# Varying a minibinder against an Immunity protein 30 domain-containing protein

The target was an Immunity protein 30 domain-containing protein from Flavobacteriaceae.

Target sequence: MEIKGAIVKIKKFKVTEETEDYEISDFFDEISEQLTPIDSLVTLQKKELIDILFEFLKSQDAEMDENFSFIHFVESINKPDYEIYYPKLIKFNTENATITSILLLNRFINSLEGVALKKCVALLKNISDNNKYSKYLREFTLEFYEHQTNN

Starting binder: SAVRVKQDPNAPPDFKRLVQSIADELERLADEGIVERAFIFAYEGIIVVSIKFRSPDLEKMRERAEDMIKRKAPDYKVTAEIKASGTIKVRMRG

In silico complex, binder last:
Amino acid sequence: MEIKGAIVKIKKFKVTEETEDYEISDFFDEISEQLTPIDSLVTLQKKELIDILFEFLKSQDAEMDENFSFIHFVESINKPDYEIYYPKLIKFNTENATITSILLLNRFINSLEGVALKKCVALLKNISDNNKYSKYLREFTLEFYEHQTNN
Amino acid sequence: SAVRVKQDPNAPPDFKRLVQSIADELERLADEGIVERAFIFAYEGIIVVSIKFRSPDLEKMRERAEDMIKRKAPDYKVTAEIKASGTIKVRMRG
Repeated sequence: MEIKGAIVKIKKFKVTEETEDYEISDFFDEISEQLTPIDSLVTLQKKELIDILFEFLKSQDAEMDENFSFIHFVESINKPDYEIYYPKLIKFNTENATITSILLLNRFINSLEGVALKKCVALLKNISDNNKYSKYLREFTLEFYEHQTNN
Repeated sequence: SAVRVKQDPNAPPDFKRLVQSIADELERLADEGIVERAFIFAYEGIIVVSIKFRSPDLEKMRERAEDMIKRKAPDYKVTAEIKASGTIKVRMRG
């Protein structure tokens, strides 16, 4: 499957209140298996795919929570090159944090050190303190923050 | 198999045993004609169980699923909800 075909499929796929978790899993697992190997994609193609996946995450009619098929697919695009992923992940979590984007951020923190690590851990804290988010999301995020700071 | 599991292969053994215990119970309920199908995500101390029961009494099934999970994992935070599809979704965090 070529990258343009994958993008068309992702843009057409809708997560609604009627969508089952296994349907989401099956969709992204199929994309992951059929897509041209990630190593064959150039930087511009990876950027386009990452942008579409974050737009997908933002635009769904129902919350797409703890779906690790989606999470693993997003992460597979960014190995080993973090230059595209890091700023987009930070921007999304700063503006529109969701359970899925917080999971992506927390998992990404495990690969960081130094200044980048400190910035991302601080972002977890900022999300957990931000009253625009539900109590559930704030407590969920606080647990990750405490884990990353060894509390 | 009526029960599908997608889990972290590198998870601690106690976590894997809990996931397997839940899957085994759901398989037994499927063999008894109570559960049509189930799906389990299990990563990083989070377990999500999606259960399609054959019974149309969704509130009773939500309570049954929540009670079964709480018995198996008394130290987990457990919440159960009825999705618009009629699937029971149980979220677990240790």

Every structure and outcome here was predicted by computer, with nothing measured in a lab.

## The binder's sheet and the loops around it

The first round, S85R, was computed to be neutral relative to the starting design. In a binder loop, S85 had rested against the target's E18 and hydrogen-bonded to E20. Arginine lay against both and bonded to the E18 backbone instead, apparently an even trade, and it was not kept.

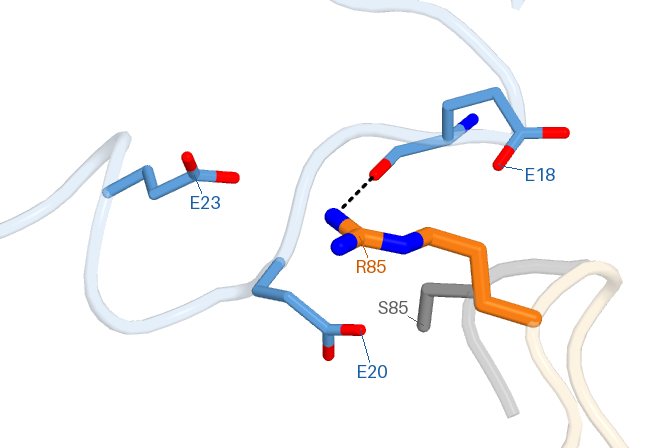
S85R beside target residues E18, E20 and E23, with the old side chain in gray, the new one in orange and the target's residues in blue. Each close-up shows one of several predicted models, with close polar atoms joined by dashes; the description keeps to bonds found in a majority of the models.

Round 2 made two mutations on the binder's fourth strand, K77P/K83Y, and was computed to be unfavorable. Proline gave up a salt bridge to the target's E143. Tyrosine touched target E63 but lost the lysine's hydrogen bond to the T19 backbone and its salt bridge to D21. Proline also tends to disrupt strands, so either mutation could have been responsible.

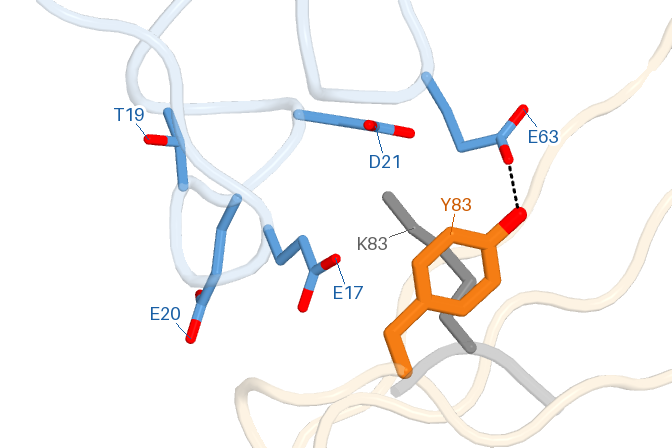
K83Y near target residues T19, E20, D21 and E63.

R37A/R91W came out as unfavorable in round 3. R37, on the binder's second strand, had only grazed the target's Y22, and alanine made no lasting contact. On the fifth strand, tryptophan replaced salt bridges to target D65 and E66 with a hydrogen bond to E66 and packing against E66, Y136 and F140. Lost charge pairing may have outweighed that packing, though neither mutation was tested alone.

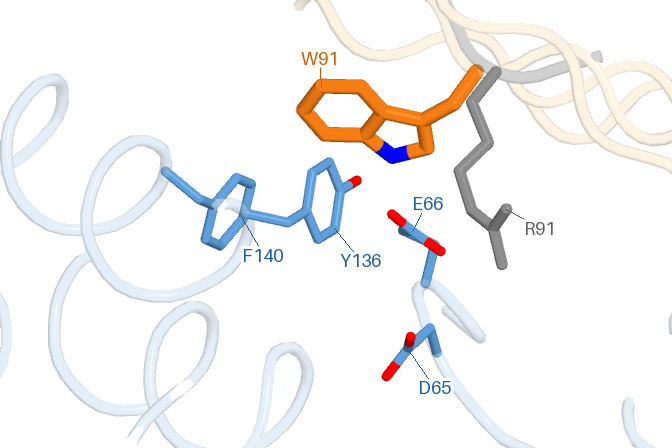
R91W among target residues D65, E66, Y136 and F140.

In round 4, the loop mutation A84R made no appreciable computed difference. Arginine preserved alanine's contact with the target's E17 and added a salt bridge to it. Exposed charge pairs often gain little over contact with water, which may have been the case here.

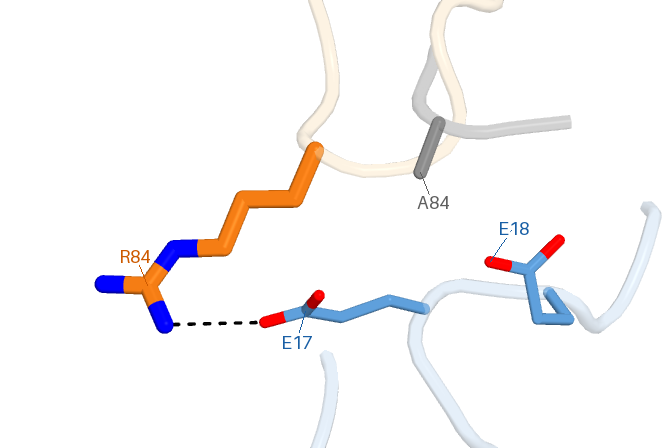
A84R next to target residues E17 and E18.

Round 5 tried I46Y on the third strand, and the computed effect was neutral. Isoleucine had leaned on the target's E66, whereas tyrosine met F140 and F144. The binder's F41 also picked up target F68, but these aromatic contacts brought no evident benefit.

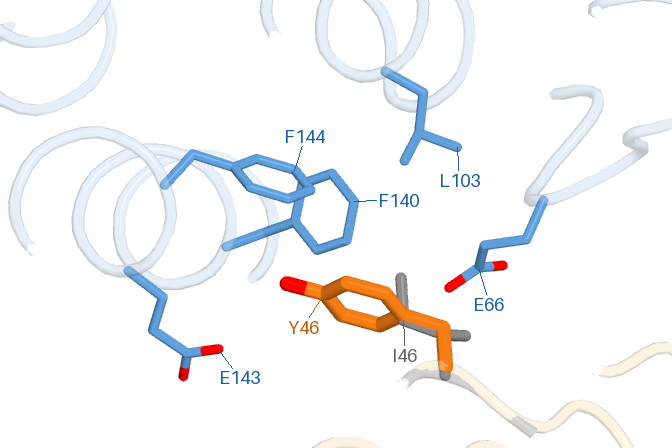
I46Y with target residues E66, F140 and F144.

K77R/K89I, in round 6, was computed to be unfavorable, leaving the start as the best design so far. Arginine maintained the salt bridge to the target's E143, while isoleucine on the fifth strand lost the one to D21. That loss seemed the likelier cause, although the pair could not establish it.

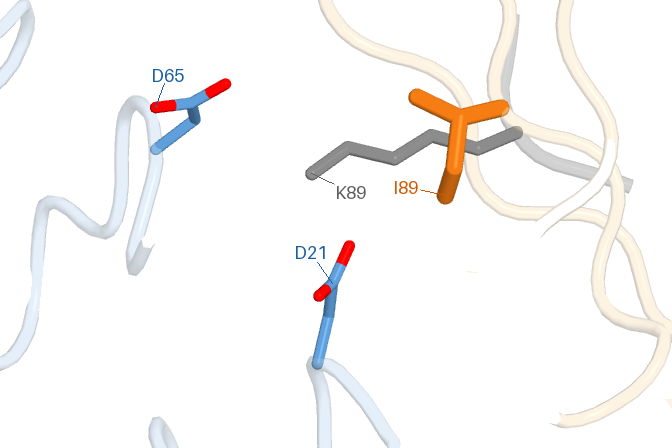
K89I beside target residues D21 and D65.

## Around the target's E20, Y22 and D65

Round 7 introduced R37W, which was computed to be strongly favorable and gave a new best design so far. Where arginine had hardly reached the target's Y22, tryptophan settled against both Y22 and E20. Target E20 also gained a salt bridge from the binder's K83 and packing from its T87. The broad ring probably supplied a surface that the flexible arginine could not, and W37 was carried forward.

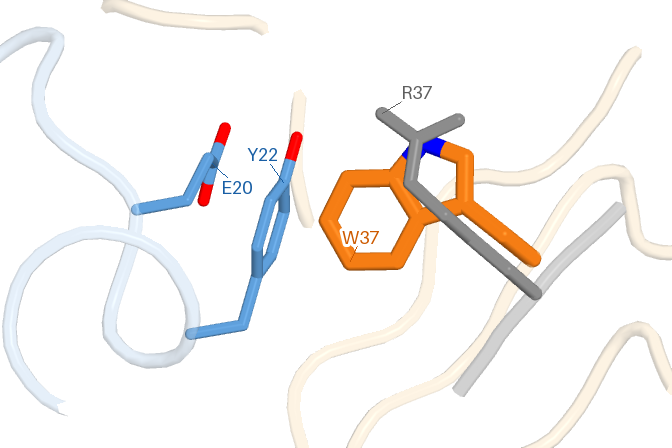
R37W alongside target residues E20 and Y22.

Built on that design, R4E/F41Y was computed to be unfavorable in round 8. On the first strand, glutamate turned a salt bridge with the target's D26 into a meeting of negative charges. On the second, tyrosine retained the ring's packing and added hydrogen bonds to target S69 and the F68 backbone. Repulsion plausibly outweighed those gains, even with the binder's K6 now pairing with D26, but the mutations were not separated.

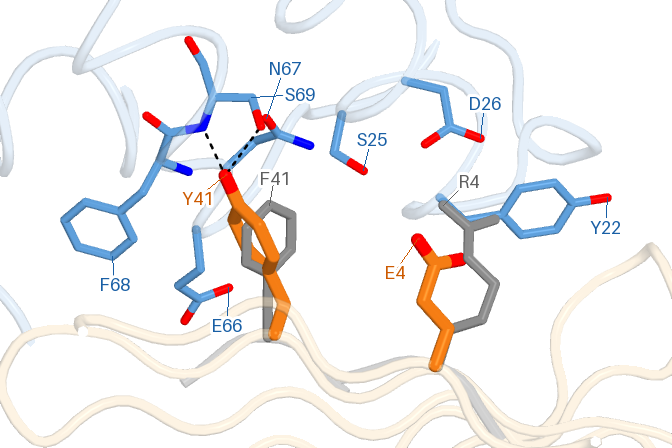
R4E/F41Y with target residues S25, D26, N67, F68 and S69.

The computed effect of R91P in round 9 was unfavorable. Arginine had formed salt bridges with the target's D65 and E66 and lain against Y136, while proline scarcely reached this patch. Both replacements tried at this position removed a positive charge, suggesting that the charge mattered, though proline may also have strained the strand.

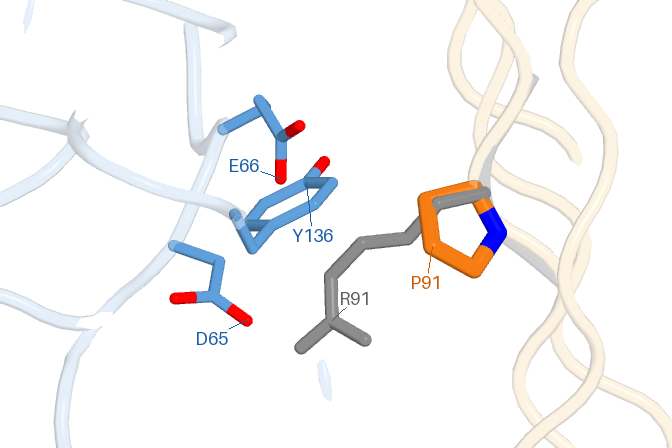
R91P facing target residues D65, E66 and Y136.

Round 10 tested K83Y alone, and it was computed to be strongly unfavorable. Lysine had hydrogen-bonded to the target's T19 backbone and paired with E20. Tyrosine bonded to target D65 instead, and the binder's T87 lost its packing against E20. The lysine therefore appeared to be an important tether to this acidic target loop.

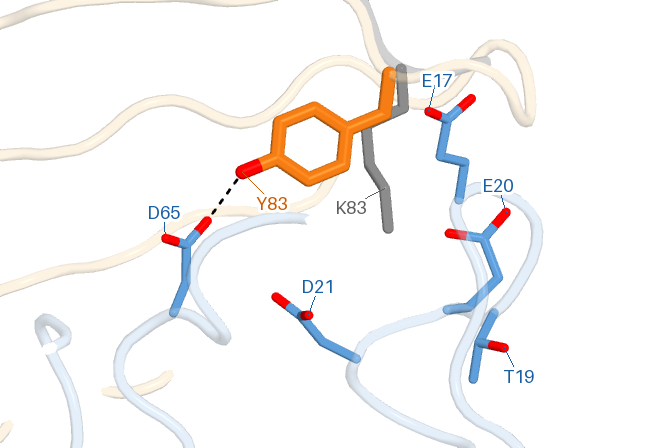
K83Y among target residues T19, E20, D21 and D65.

## From the target's S25 and F68 to R107

In round 11, K6Q on the first strand was computed to be favorable, and it joined R37W in the best design so far. Lysine's salt bridge to the target's D29 gave way to hydrogen bonds with S25, S69 and the F68 backbone, plus packing against F68.

The binder also shifted. Its F41 and Y43 reached target L103, while its Y43 left target H72 and its E44 lost a salt bridge to target R107. Glutamine can both donate and accept hydrogen bonds, which may have suited this polar patch, though the wider rearrangement could also have contributed.

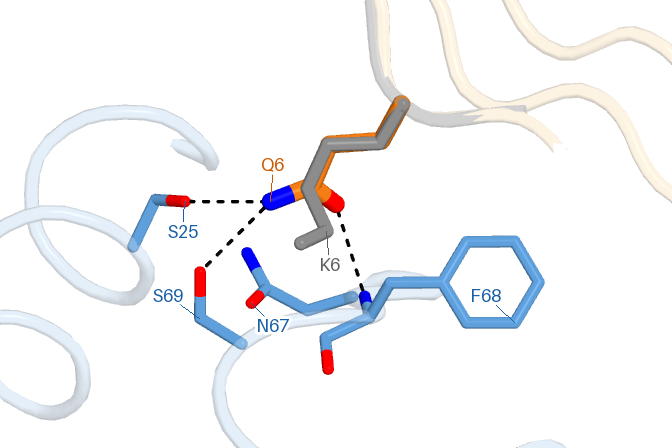
K6Q near target residues S25, N67, F68 and S69, with the old binder laid onto the new pose.

E44D, a loop mutation, registered as neutral in round 12 and was not kept. Glutamate had hydrogen-bonded to the target's N106 and touched F144, whereas the shorter aspartate touched F68 and formed a salt bridge with R107. The binder's Q6 meanwhile exchanged target F68 for D29, so gains and losses may have cancelled.

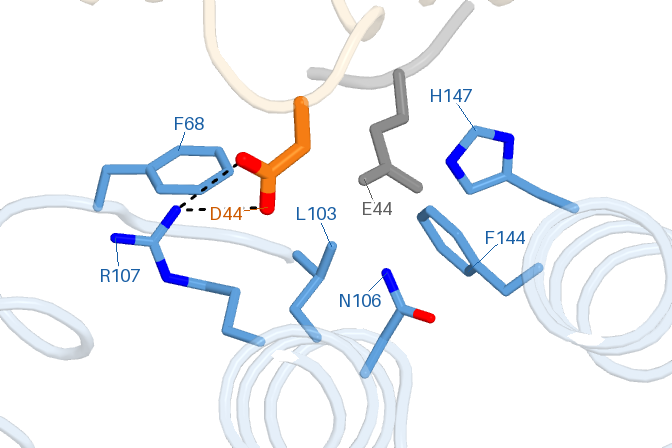
E44D with target residues F68, N106, R107 and F144.

Round 13 brought F39D to the second strand and was computed to be strongly unfavorable. Phenylalanine had covered the target's D21, Y22 and S25, but aspartate only brushed Y22, and the binder's Q6 lost its hold on target S25 and F68. Removing a large ring and placing an acid near an acidic surface probably both hurt.

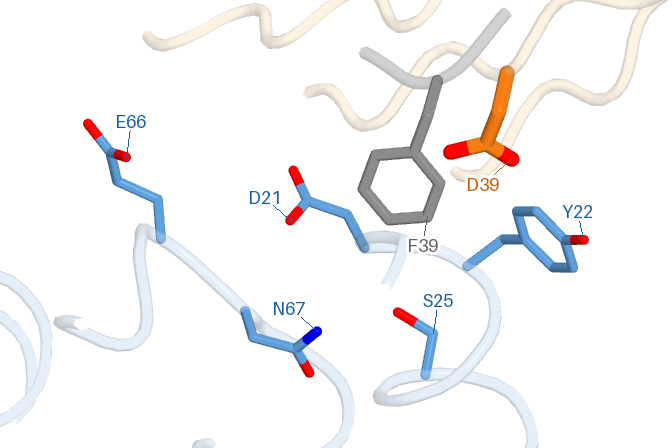
F39D opposite target residues D21, Y22 and S25.

With E44I in round 14, the prediction was essentially unchanged. Isoleucine touched the target's H147 in place of N106 and F144. This binder loop position seemed to tolerate either an acid or a hydrophobic side chain, and glutamate stayed.

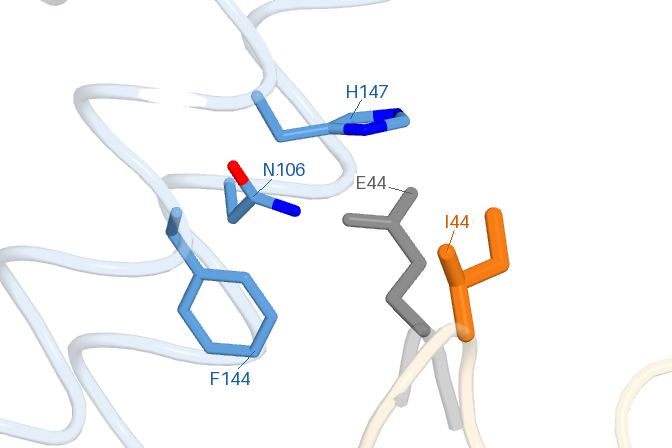
E44I beside target residues N106, F144 and H147.

## The sheet facing the target's E20, D21 and F68

S50A, on the third strand, was computed to be unfavorable in round 15. Removing the hydroxyl removed a hydrogen bond to the target's D21. The binder shifted as well, with its Q6 leaving target F68 and its F41 leaving target L103. Serine may have helped hold that particular arrangement together.

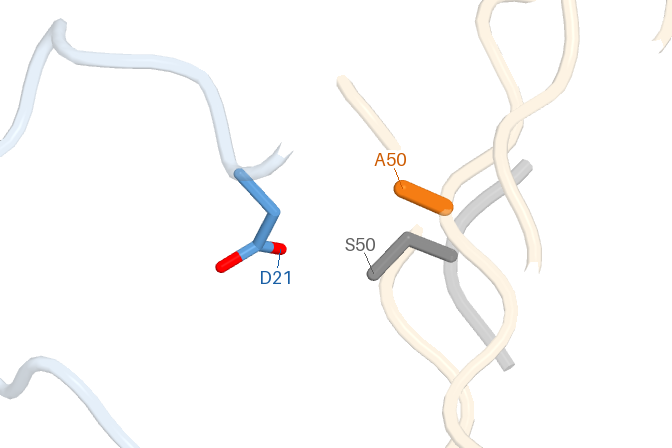
S50A next to target residue D21.

Round 16 combined F41Q/E44D, which was computed to be favorable, and both mutations entered the best design so far. Phenylalanine had lain against the target's E66, N67, F68 and L103, whereas glutamine hydrogen-bonded to the F68 backbone. Aspartate again paired with target R107. The binder moved, bringing its Q6, Y43 and V48 to target D29, H72 and E66, respectively.

Because E44D alone had been neutral on the same design, the gain appeared to require F41Q, either by itself or together with the aspartate.

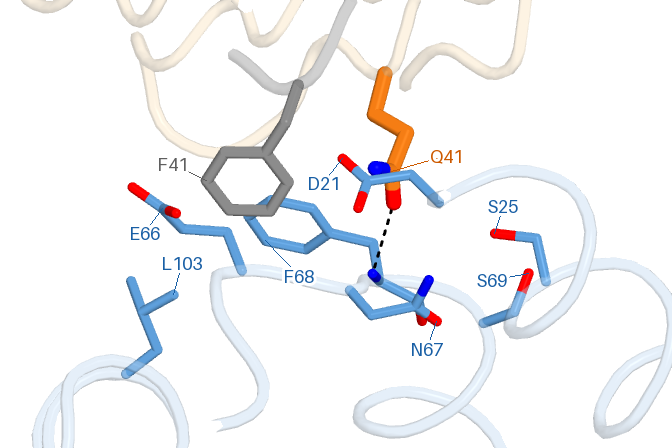
F41Q among target residues E66, N67, F68 and L103.

In round 17, T87A on the fifth strand was computed to be neutral and was not kept. Alanine lost threonine's hydrogen bond and most of its contact with the target's E20. The binder's K83 gained a salt bridge to target D21, which may have compensated.

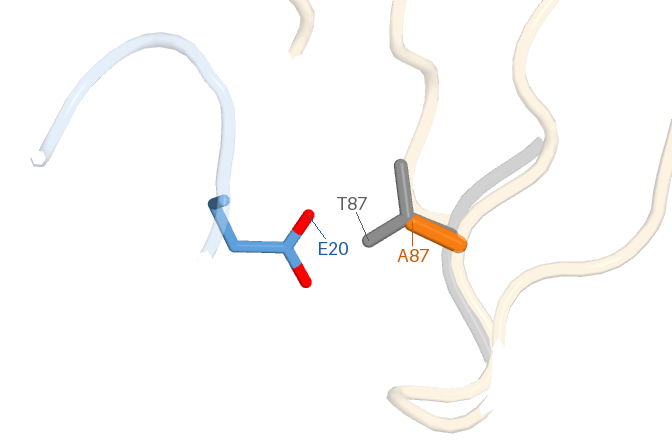
T87A beside target residue E20.

## The whole interface

The best design overall carried K6Q/R37W/F41Q/E44D. It was computed to be far more favorable than the start, and its interface was predicted with confidence.

Final binder: SAVRVQQDPNAPPDFKRLVQSIADELERLADEGIVEWAFIQAYDGIIVVSIKFRSPDLEKMRERAEDMIKRKAPDYKVTAEIKASGTIKVRMRG

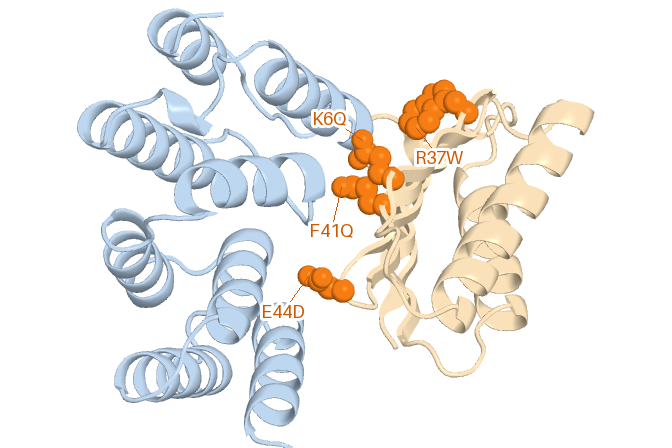
The final complex, with the target in pale blue, the binder in pale orange and the side chains that differ from the start as orange spheres.

Against this target, the predictions favored large aromatic side chains at binder positions 37 and 39, covering the target's Y22 and its neighbors. They also favored positive charges facing the target's acidic loops, most clearly the binder's K83 at target T19 and E20, and its R91 at target D65 and E66. The binder's R4, K77 and K89 fitted the same pattern of charge pairing, but were changed only in double mutations.

Near the target's F68 and S69, the predictions favored hydrogen-bonding glutamines at binder position 6 and, alongside D44, at position 41. Serine was preferred to alanine at position 50, although its bond to target D21 was absent from the final model. Binder positions 44, 46, 84, 85 and 87 tolerated the substitutions tried.

The predictions argued against an acid in place of the binder's F39, tyrosine in place of K83 and proline in place of R91. More tentatively, they argued against giving up other salt bridges for hydrophobic side chains, or setting a negative charge beside the target's D26.